The target was a nucleotidyltransferase domain-containing protein from a Chloroflexota bacterium.

Target sequence: MVRTPAQVRRLIREYVRALESMIQVERVILYGSYARGTPHEWSDIDVAVISRDFASKDQWSRQTMLAKADGVNPALRGAMIESLGYSVGEYTRAHRQSFLGEIKRTGKTVYKRRSPRKPNHKGQHRRA

Starting sequence of the 77-residue, three-helix minibinder: MGINEEVLKLLKALEKVSDNKSKLEIVRAYYELFQKYFSEKIEKAKKEGDKKRVWYYYNLKLISKAVYEAGKKKYEQ

The two are predicted to dock like this:
């Protein structure tokens, strides 16, 4: 089933929500055929997940966390999301010709963590 | 075959045994499955002349090896 860009973004938001129980997600980059606009019926939704929490985690920990998030929600199991995890440092320092470098150059950022708004001087900017 | 789906199956298989020797056997079996899968994808992409997909699957093969080397170290004595 070929998904629309809106459906892809909704699935990625659900995937990020599942990941946030384990890690703080800074950015998600869509790449591959969905990013190029050439998906076919069997295309994966290819994403790179950038997290500050990956800096201290080996590839096993990263991939098992990414896979666990896919298993949390039945809607995600049918989505065919294929994900890789990188630290913020790896993202920042990626060489142009590396795999991540190509993803940065040719992919589409489909999620980016918002910076918190600055607290107001008269009171804390708190929301429960 | 989805990588994340297969990793979930791997994790469930690991839950069913308690000794590290059995866990290492399971990790190795899944490693061999992924290496075969990516090698087949690389060969197909080469036959189709699709250099971008050769590069894509080659890098996924390297990443999957790194994943399983880290998993192997986790369970080695």
């Amino acid at each position: 089933m070929v998904r629309t860009p809106a459906q892809v973004r909704r699935l990625i938001r659900e995937y990020v929500r599942a990941l946030e129980s384990m890690i703080q997600v800074e950015r998600v980059i869509l790449y591959g055929s969905y990013a190029r606009g050439t998906p076919h019926e069997w295309s994966d939704i290819d994403v790179a997940v950038i997290s500050r929490d990956f800096a201290s985690k080996d590839q096993w920990s990263r991939q098992t966390m990414l896979a666990k998030a896919d298993g949390v929600n039945p809607a995600l199991r049918g989505a065919m999301i294929e994900s890789l995890g990188y630290s913020v440092g790896e993202y920042t320092r990626a060489h142009r010709q590396s795999f991540l470098g190509e993803i940065k150059r040719t992919g589409k950022t489909v999620y980016k963590r918002r910076s918190p708004r600055k607290p107001n001087h008269k009171g804390q900017h708190r929301r429960a | 075959m989805g990588i994340n789906e297969e990793v979930l199956k791997l994790l469930k298989a690991l839950e069913k045994v308690s000794d590290n020797k059995s866990k290492l056997e399971i990790v190795r079996a899944y490693y061999e499955l992924f290496q075969k899968y990516f090698s087949e994808k690389i060969e197909k992409a080469k036959k189709e002349g699709d250099k971008k997909r050769v590069w894509y699957y080659y890098n996924l093969k390297l990443i999957s090896k790194a994943v399983y080397e880290a998993g192997k170290k986790k369970y080695e004595q």

The site spanned a target helix bearing W60, Q63, T64 and A67, neighbouring strands bearing D46, E82 and L84, and a second helix bearing F99. All structures and outcomes described here were computed, and none was measured. Each design was made from the working design, the best one up to that point, and compared with it.

## Design 1

With N59V+A66F, the complex was predicted to form far less readily. In helix 3, binder N59 had rested on target F99, and binder A66 on target Q59. No reliable pose emerged. Phenylalanine may have crowded a spot suited to alanine, but the edits were not tested separately.

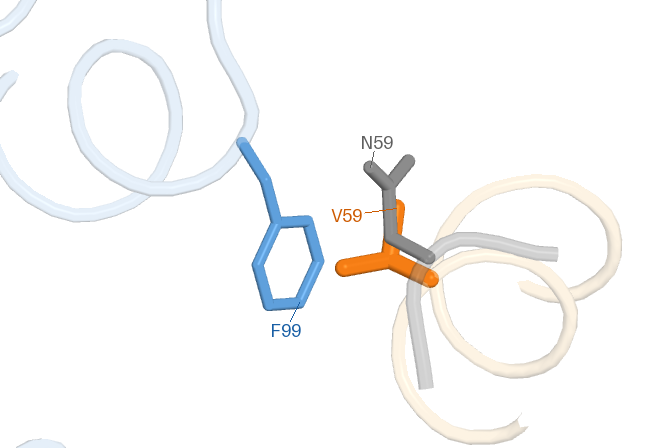
N59V beside target F99, with the old side chain in gray, the new one in orange and the target in blue. These views use one predicted model apiece and draw its polar contacts as dashes; some don't hold up in repeat predictions, and the text doesn't count them.

## Design 2

With I3L+N59D in place, predicted binding fell sharply. Binder L3 kept the backbone hydrogen bond to target E82 but packed against target Q63 instead. Binder D59 still touched target F99, while binder I63 lost that contact. A carboxylate against an aromatic ring may have been costly.

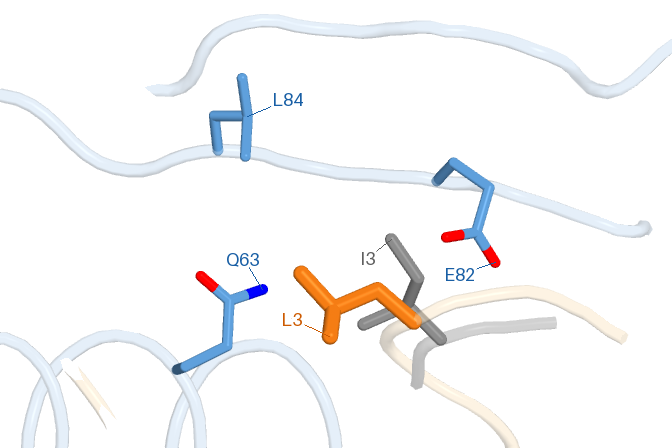
I3L with target Q63, E82 and L84.

## Design 3

The I3T+L8M variant was modelled as neither stronger nor weaker. The longer binder M8 reached beyond target A67 to K68 and G71. Binder T3 kept only its backbone bond to target E82, and binder N4 lost its hydrogen bond to target Q63. Gains and losses may have cancelled.

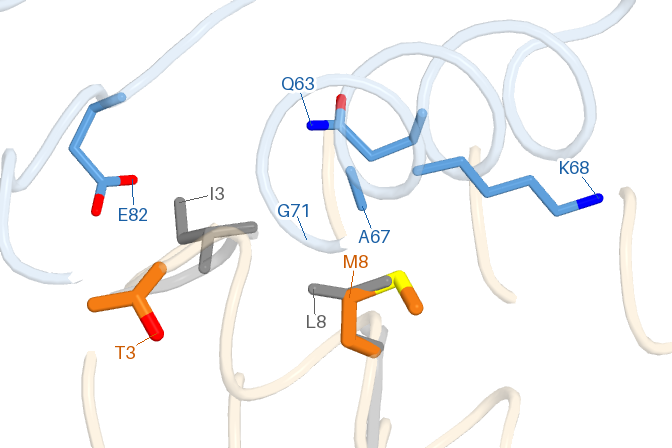
L8M and I3T with target A67, K68, G71 and E82.

## Design 4

For N4V+L8V+L11V, the computed interaction was far poorer. In helix 1, binder V4 gained packing but could not make the side-chain hydrogen bonds of N4 to target Q63 and S83. Binder V8 still touched target A67, while the shorter V11 lost target K68. Three valines, which favor helices poorly, may also have destabilized this one.

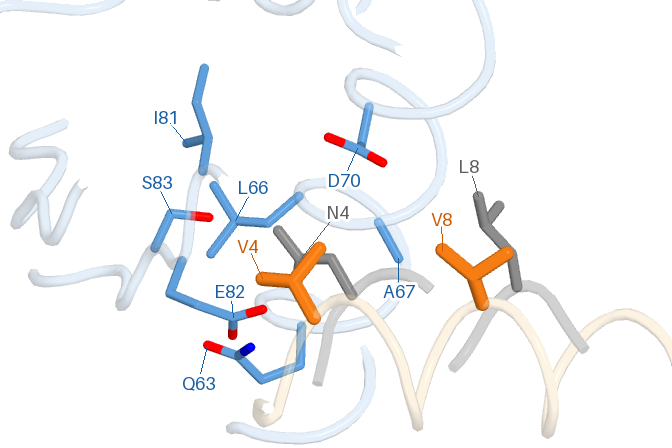
N4V and L8V with target Q63, A67, D70, E82 and S83.

## Design 5

N4W+A70S was predicted to perform better and became the working design. The pose shifted, and binder W4 exchanged the asparagine's hydrogen bonds for packing on target M80, I81 and E82. In helix 3, binder S70 added hydrogen bonds to the backbone of target Q59 and W60, which alanine's methyl could not make. Binder Y30 also gained target W60 and Q63. Either edit could have driven the improvement.

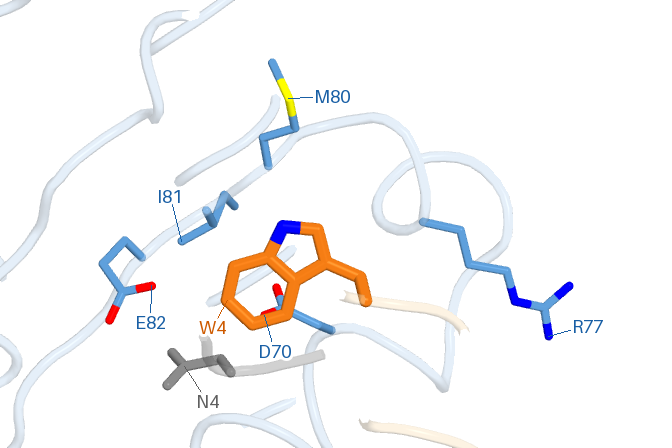
N4W with target M80, I81 and E82, the old binder laid onto the new pose.

## Design 6

K44L+K52T+Y56I left predicted binding flat. Binder K44 had only grazed target W42, so little was lost there. Binder T52 gave up a salt bridge to target E102, and binder I56 kept target F99 but lost Y31 and G32. These lost contacts appeared dispensable.

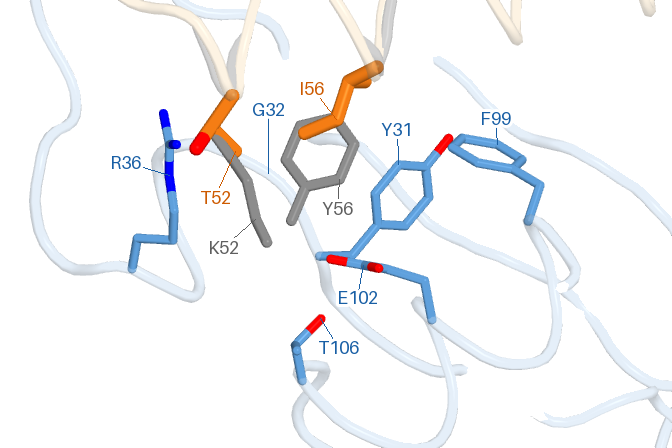
Y56I and K52T with target Y31, G32, R36, F99 and E102.

## Design 7

After K52R+N59E+S70I, the complex was expected to form much less readily, and no pose was dependable. Arginine preserved the charge of binder K52, but binder E59 put an acid where asparagine had met target F99. Binder I70 replaced the hydroxyl bonded to the target backbone with a bulky branch. The latter two edits were plausible causes.

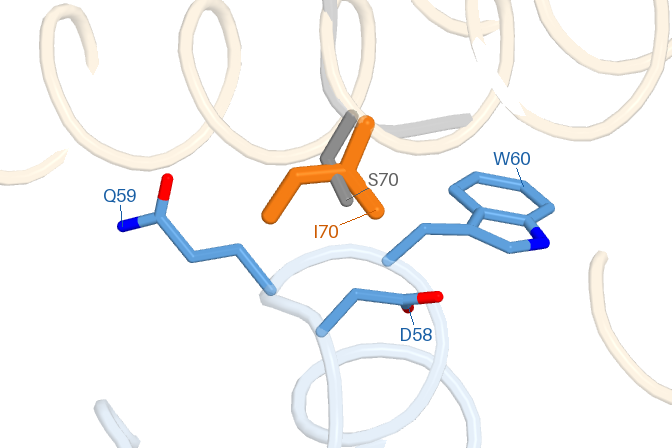
S70I with target D58, Q59 and W60, the variant laid onto the earlier pose.

## Design 8

With A66H+V67Y+K74L, modelled binding dropped steeply, leaving no trustworthy pose. Binder A66 had lain near target Q59, and binder V67 against target W60 and Q63, so two rings may have overfilled this space. Leucine also could not replace the salt bridge from binder K74 to target D58.

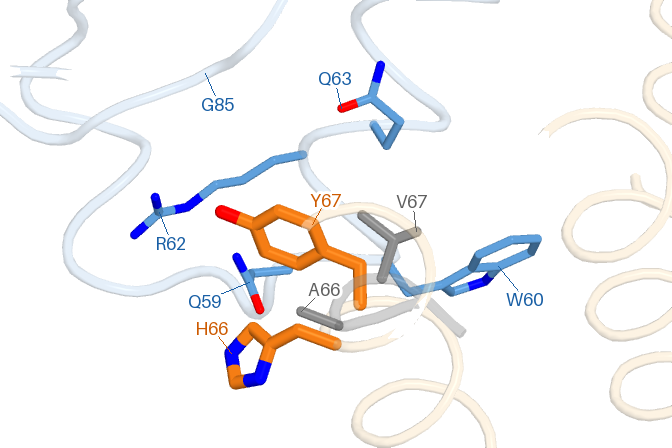
V67Y and A66H with target Q59, W60 and Q63, the variant laid onto the earlier pose.

## Design 9

The L11I+Y37Q+N59Y variant was predicted to be a much weaker binder. Binder I11 lost target A67, and binder Q37 lacked the tyrosine's hydrogen bond and packing with target D44. Binder Y59 gained target L84 and Y86, hydrogen-bonding to the latter, but the pose shifted and binder Y30 and K41 lost contacts. The larger ring may have displaced the binder.

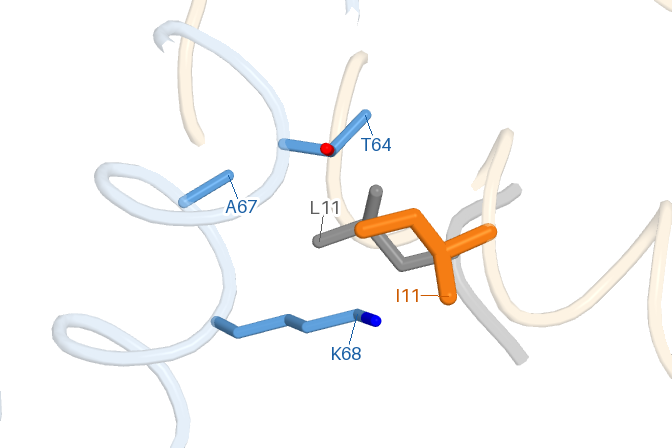
L11I with target T64, A67 and K68.

## Design 10

For W4N+W55M+N59H, the computed interaction was poorer. Binder N4 recovered its bonds to target Q63 and S83, and binder H59 bonded to target Y86, while binder M55 kept target F99 but lost E102. The pose moved, pulling binder Y30 off target W60 and Q63. The new hydrogen bonds apparently did not offset the lost packing.

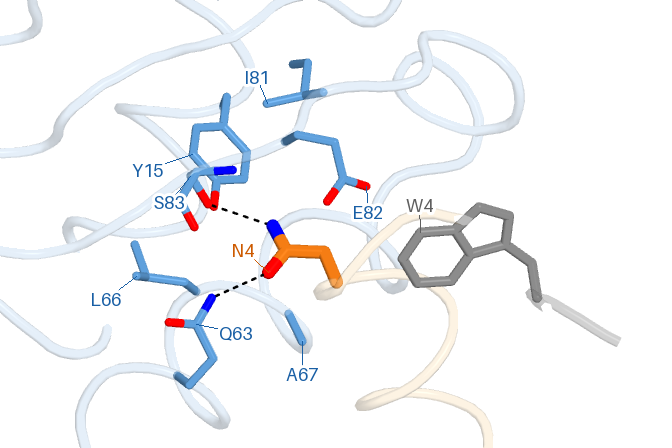
W4N with target Q63, A67, E82 and S83, the old binder laid onto the new pose.

## Design 11

K21E+E25K was predicted to perform on par with the working design. Neither helix 2 position held a lasting contact with the target before or after, and the swap preserved net charge, which probably explained the tolerance.

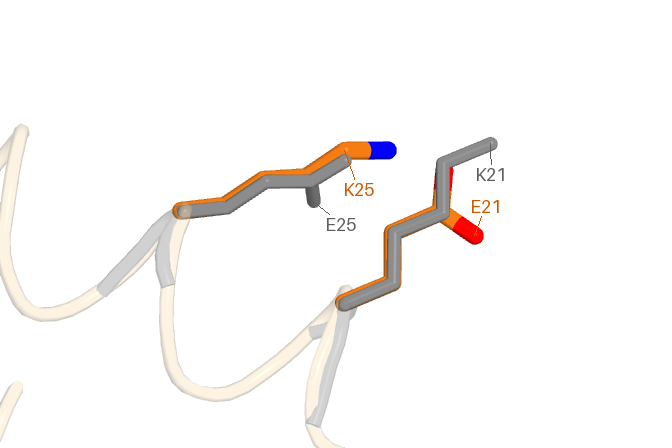
K21E and E25K, with no target residue close enough to draw.

## Design 12

L11P+E48R+G71S sent predicted binding far down, with no credible pose. Binder L11 had packed against target T64, A67 and K68, and proline probably disrupted both that packing and helix 1. Binder E48 and G71 had only brushed target H40 and W60, respectively, though their edits may have contributed.

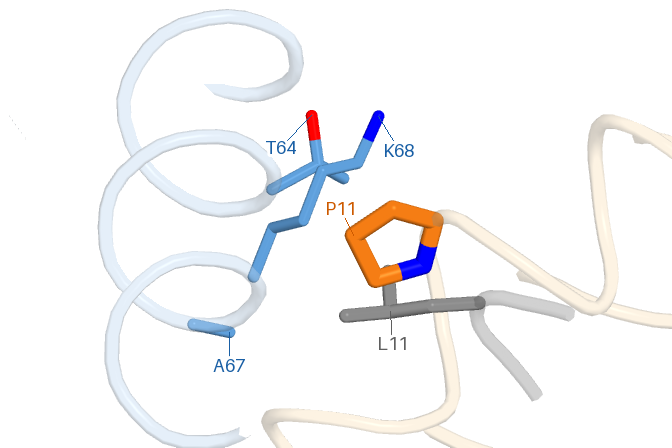
L11P with target T64, A67 and K68, the variant laid onto the earlier pose.

## Design 13

With L14E+D50Y+Y75N, the complex was predicted to form far less readily, and its pose was uncertain. Binder L14 and Y75 had both packed on target W60, and Y75 had hydrogen-bonded to it. An acid and a small amide probably covered that indole poorly. Tyrosine also removed the charge by which binder loop residue D50 had paired with target R36.

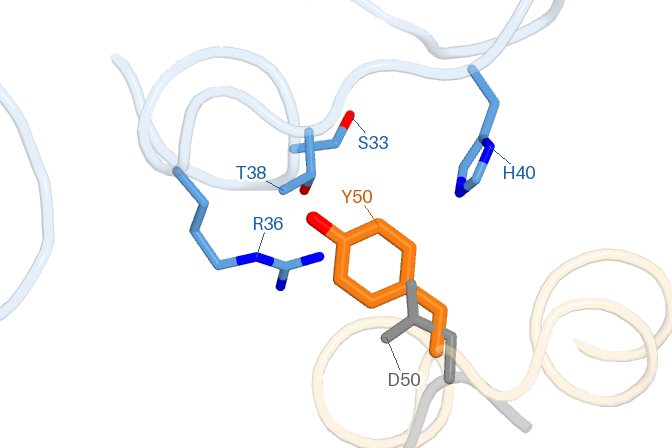
D50Y with target S33, R36, T38 and H40, the variant laid onto the earlier pose.

## Design 14

With W4Q+F34H+R53M in place, predicted binding rose, and this became the working design. Binder Q4 packed against target D70 and R77, its amide bonding to the backbone of target L76 and G78. Binder R53 had bonded to target T38 and H40 but sat near the like charge of target R36. Neutral M53 packed on target G32 and S33, plausibly relieving that repulsion. Position 34 contributed little contact before or after. No edit's share was isolated.

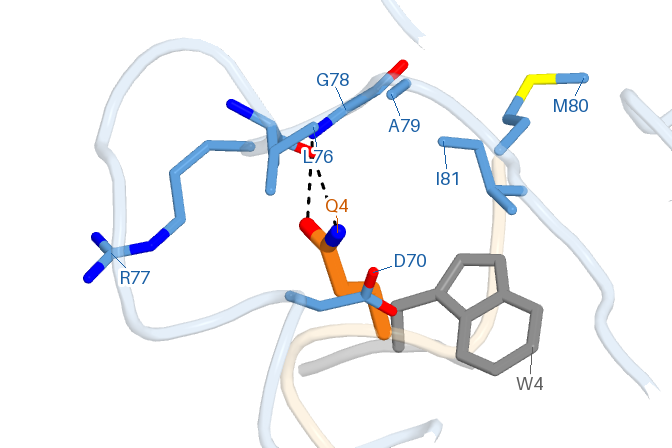
W4Q with target D70, L76, R77 and G78.

## Design 15

The Q4A+K41M+S70Y variant was modelled as much weaker and had no reliable pose. All three edits removed hydrogen-bonding groups that had been in use: binder Q4 had bonded to target L76 and G78, binder K41 to target W42, and binder S70 to target Q59 and W60. Binder K41 had also formed a salt bridge with target D44. Tyrosine was probably too large for the serine's place.

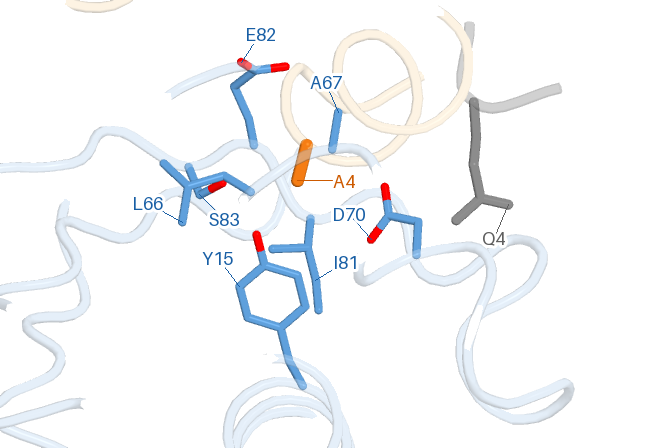
Q4A with target A67, D70, I81 and E82, the variant laid onto the earlier pose.

## Design 16

For K44P+Y56H+N59I, the computed interaction was about equal. Binder P44 still touched target W42, and binder I59 still touched target F99. Binder H56 traded target G32 and F99 for a hydrogen bond to D46. Binder Q4 gained a bond to target D70, while binder K52 and W55 lost target E102. These changes may have balanced.

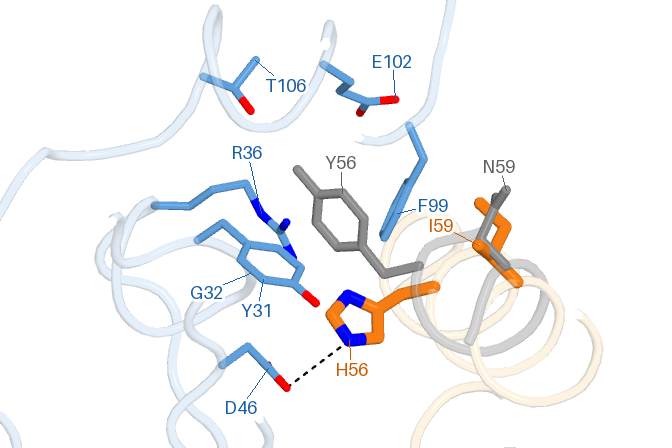
Y56H and N59I with target Y31, D46 and F99.

## What the predictions favored

Design 14 was the best overall, carrying N4Q+F34H+R53M+A70S relative to the start, and its interface was predicted with confidence.

Final sequence: MGIQEEVLKLLKALEKVSDNKSKLEIVRAYYELHQKYFSEKIEKAKKEGDKKMVWYYYNLKLISKAVYESGKKKYEQ

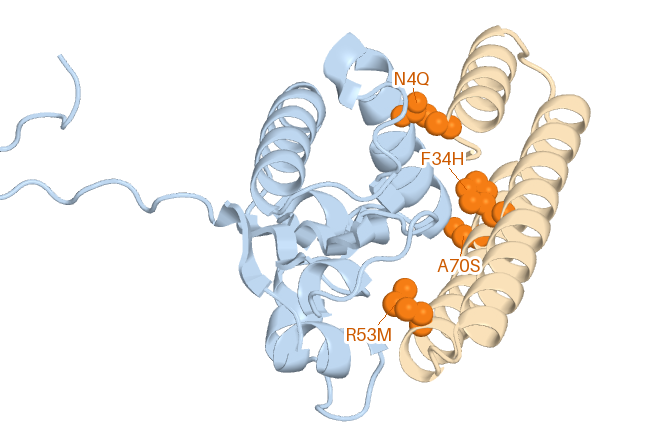
The final complex, with the target in pale blue, the binder in pale orange and side chains that differ from the start as orange spheres.

The predictions favored hydrophobic cover for two target aromatics: binder L14, V27, Y30, V67 and Y75 around W60, and binder W55, L60 and I63 around F99. Leucine at binder position 11 suited the target's T64–K68 stretch. Polar anchors came from binder Q4 and the small S70, both bonded to target backbone, and from binder Y37 and K41 at target D44. Binder D50 and K74 complemented target R36 and D58, while an uncharged residue was favored at binder position 53.

Designs with bulky residues at binder positions 66, 67 or 70, proline or β-branched residues at 11, or polar replacements at 14 and 75 were predicted to bind much more weakly. At binder position 59, asparagine and isoleucine were tolerated, whereas acids, rings and valine appeared only in poorer designs. Binder positions 21, 25, 44 and 56 accepted change. Because every design combined edits, these preferences for individual positions remained inferences.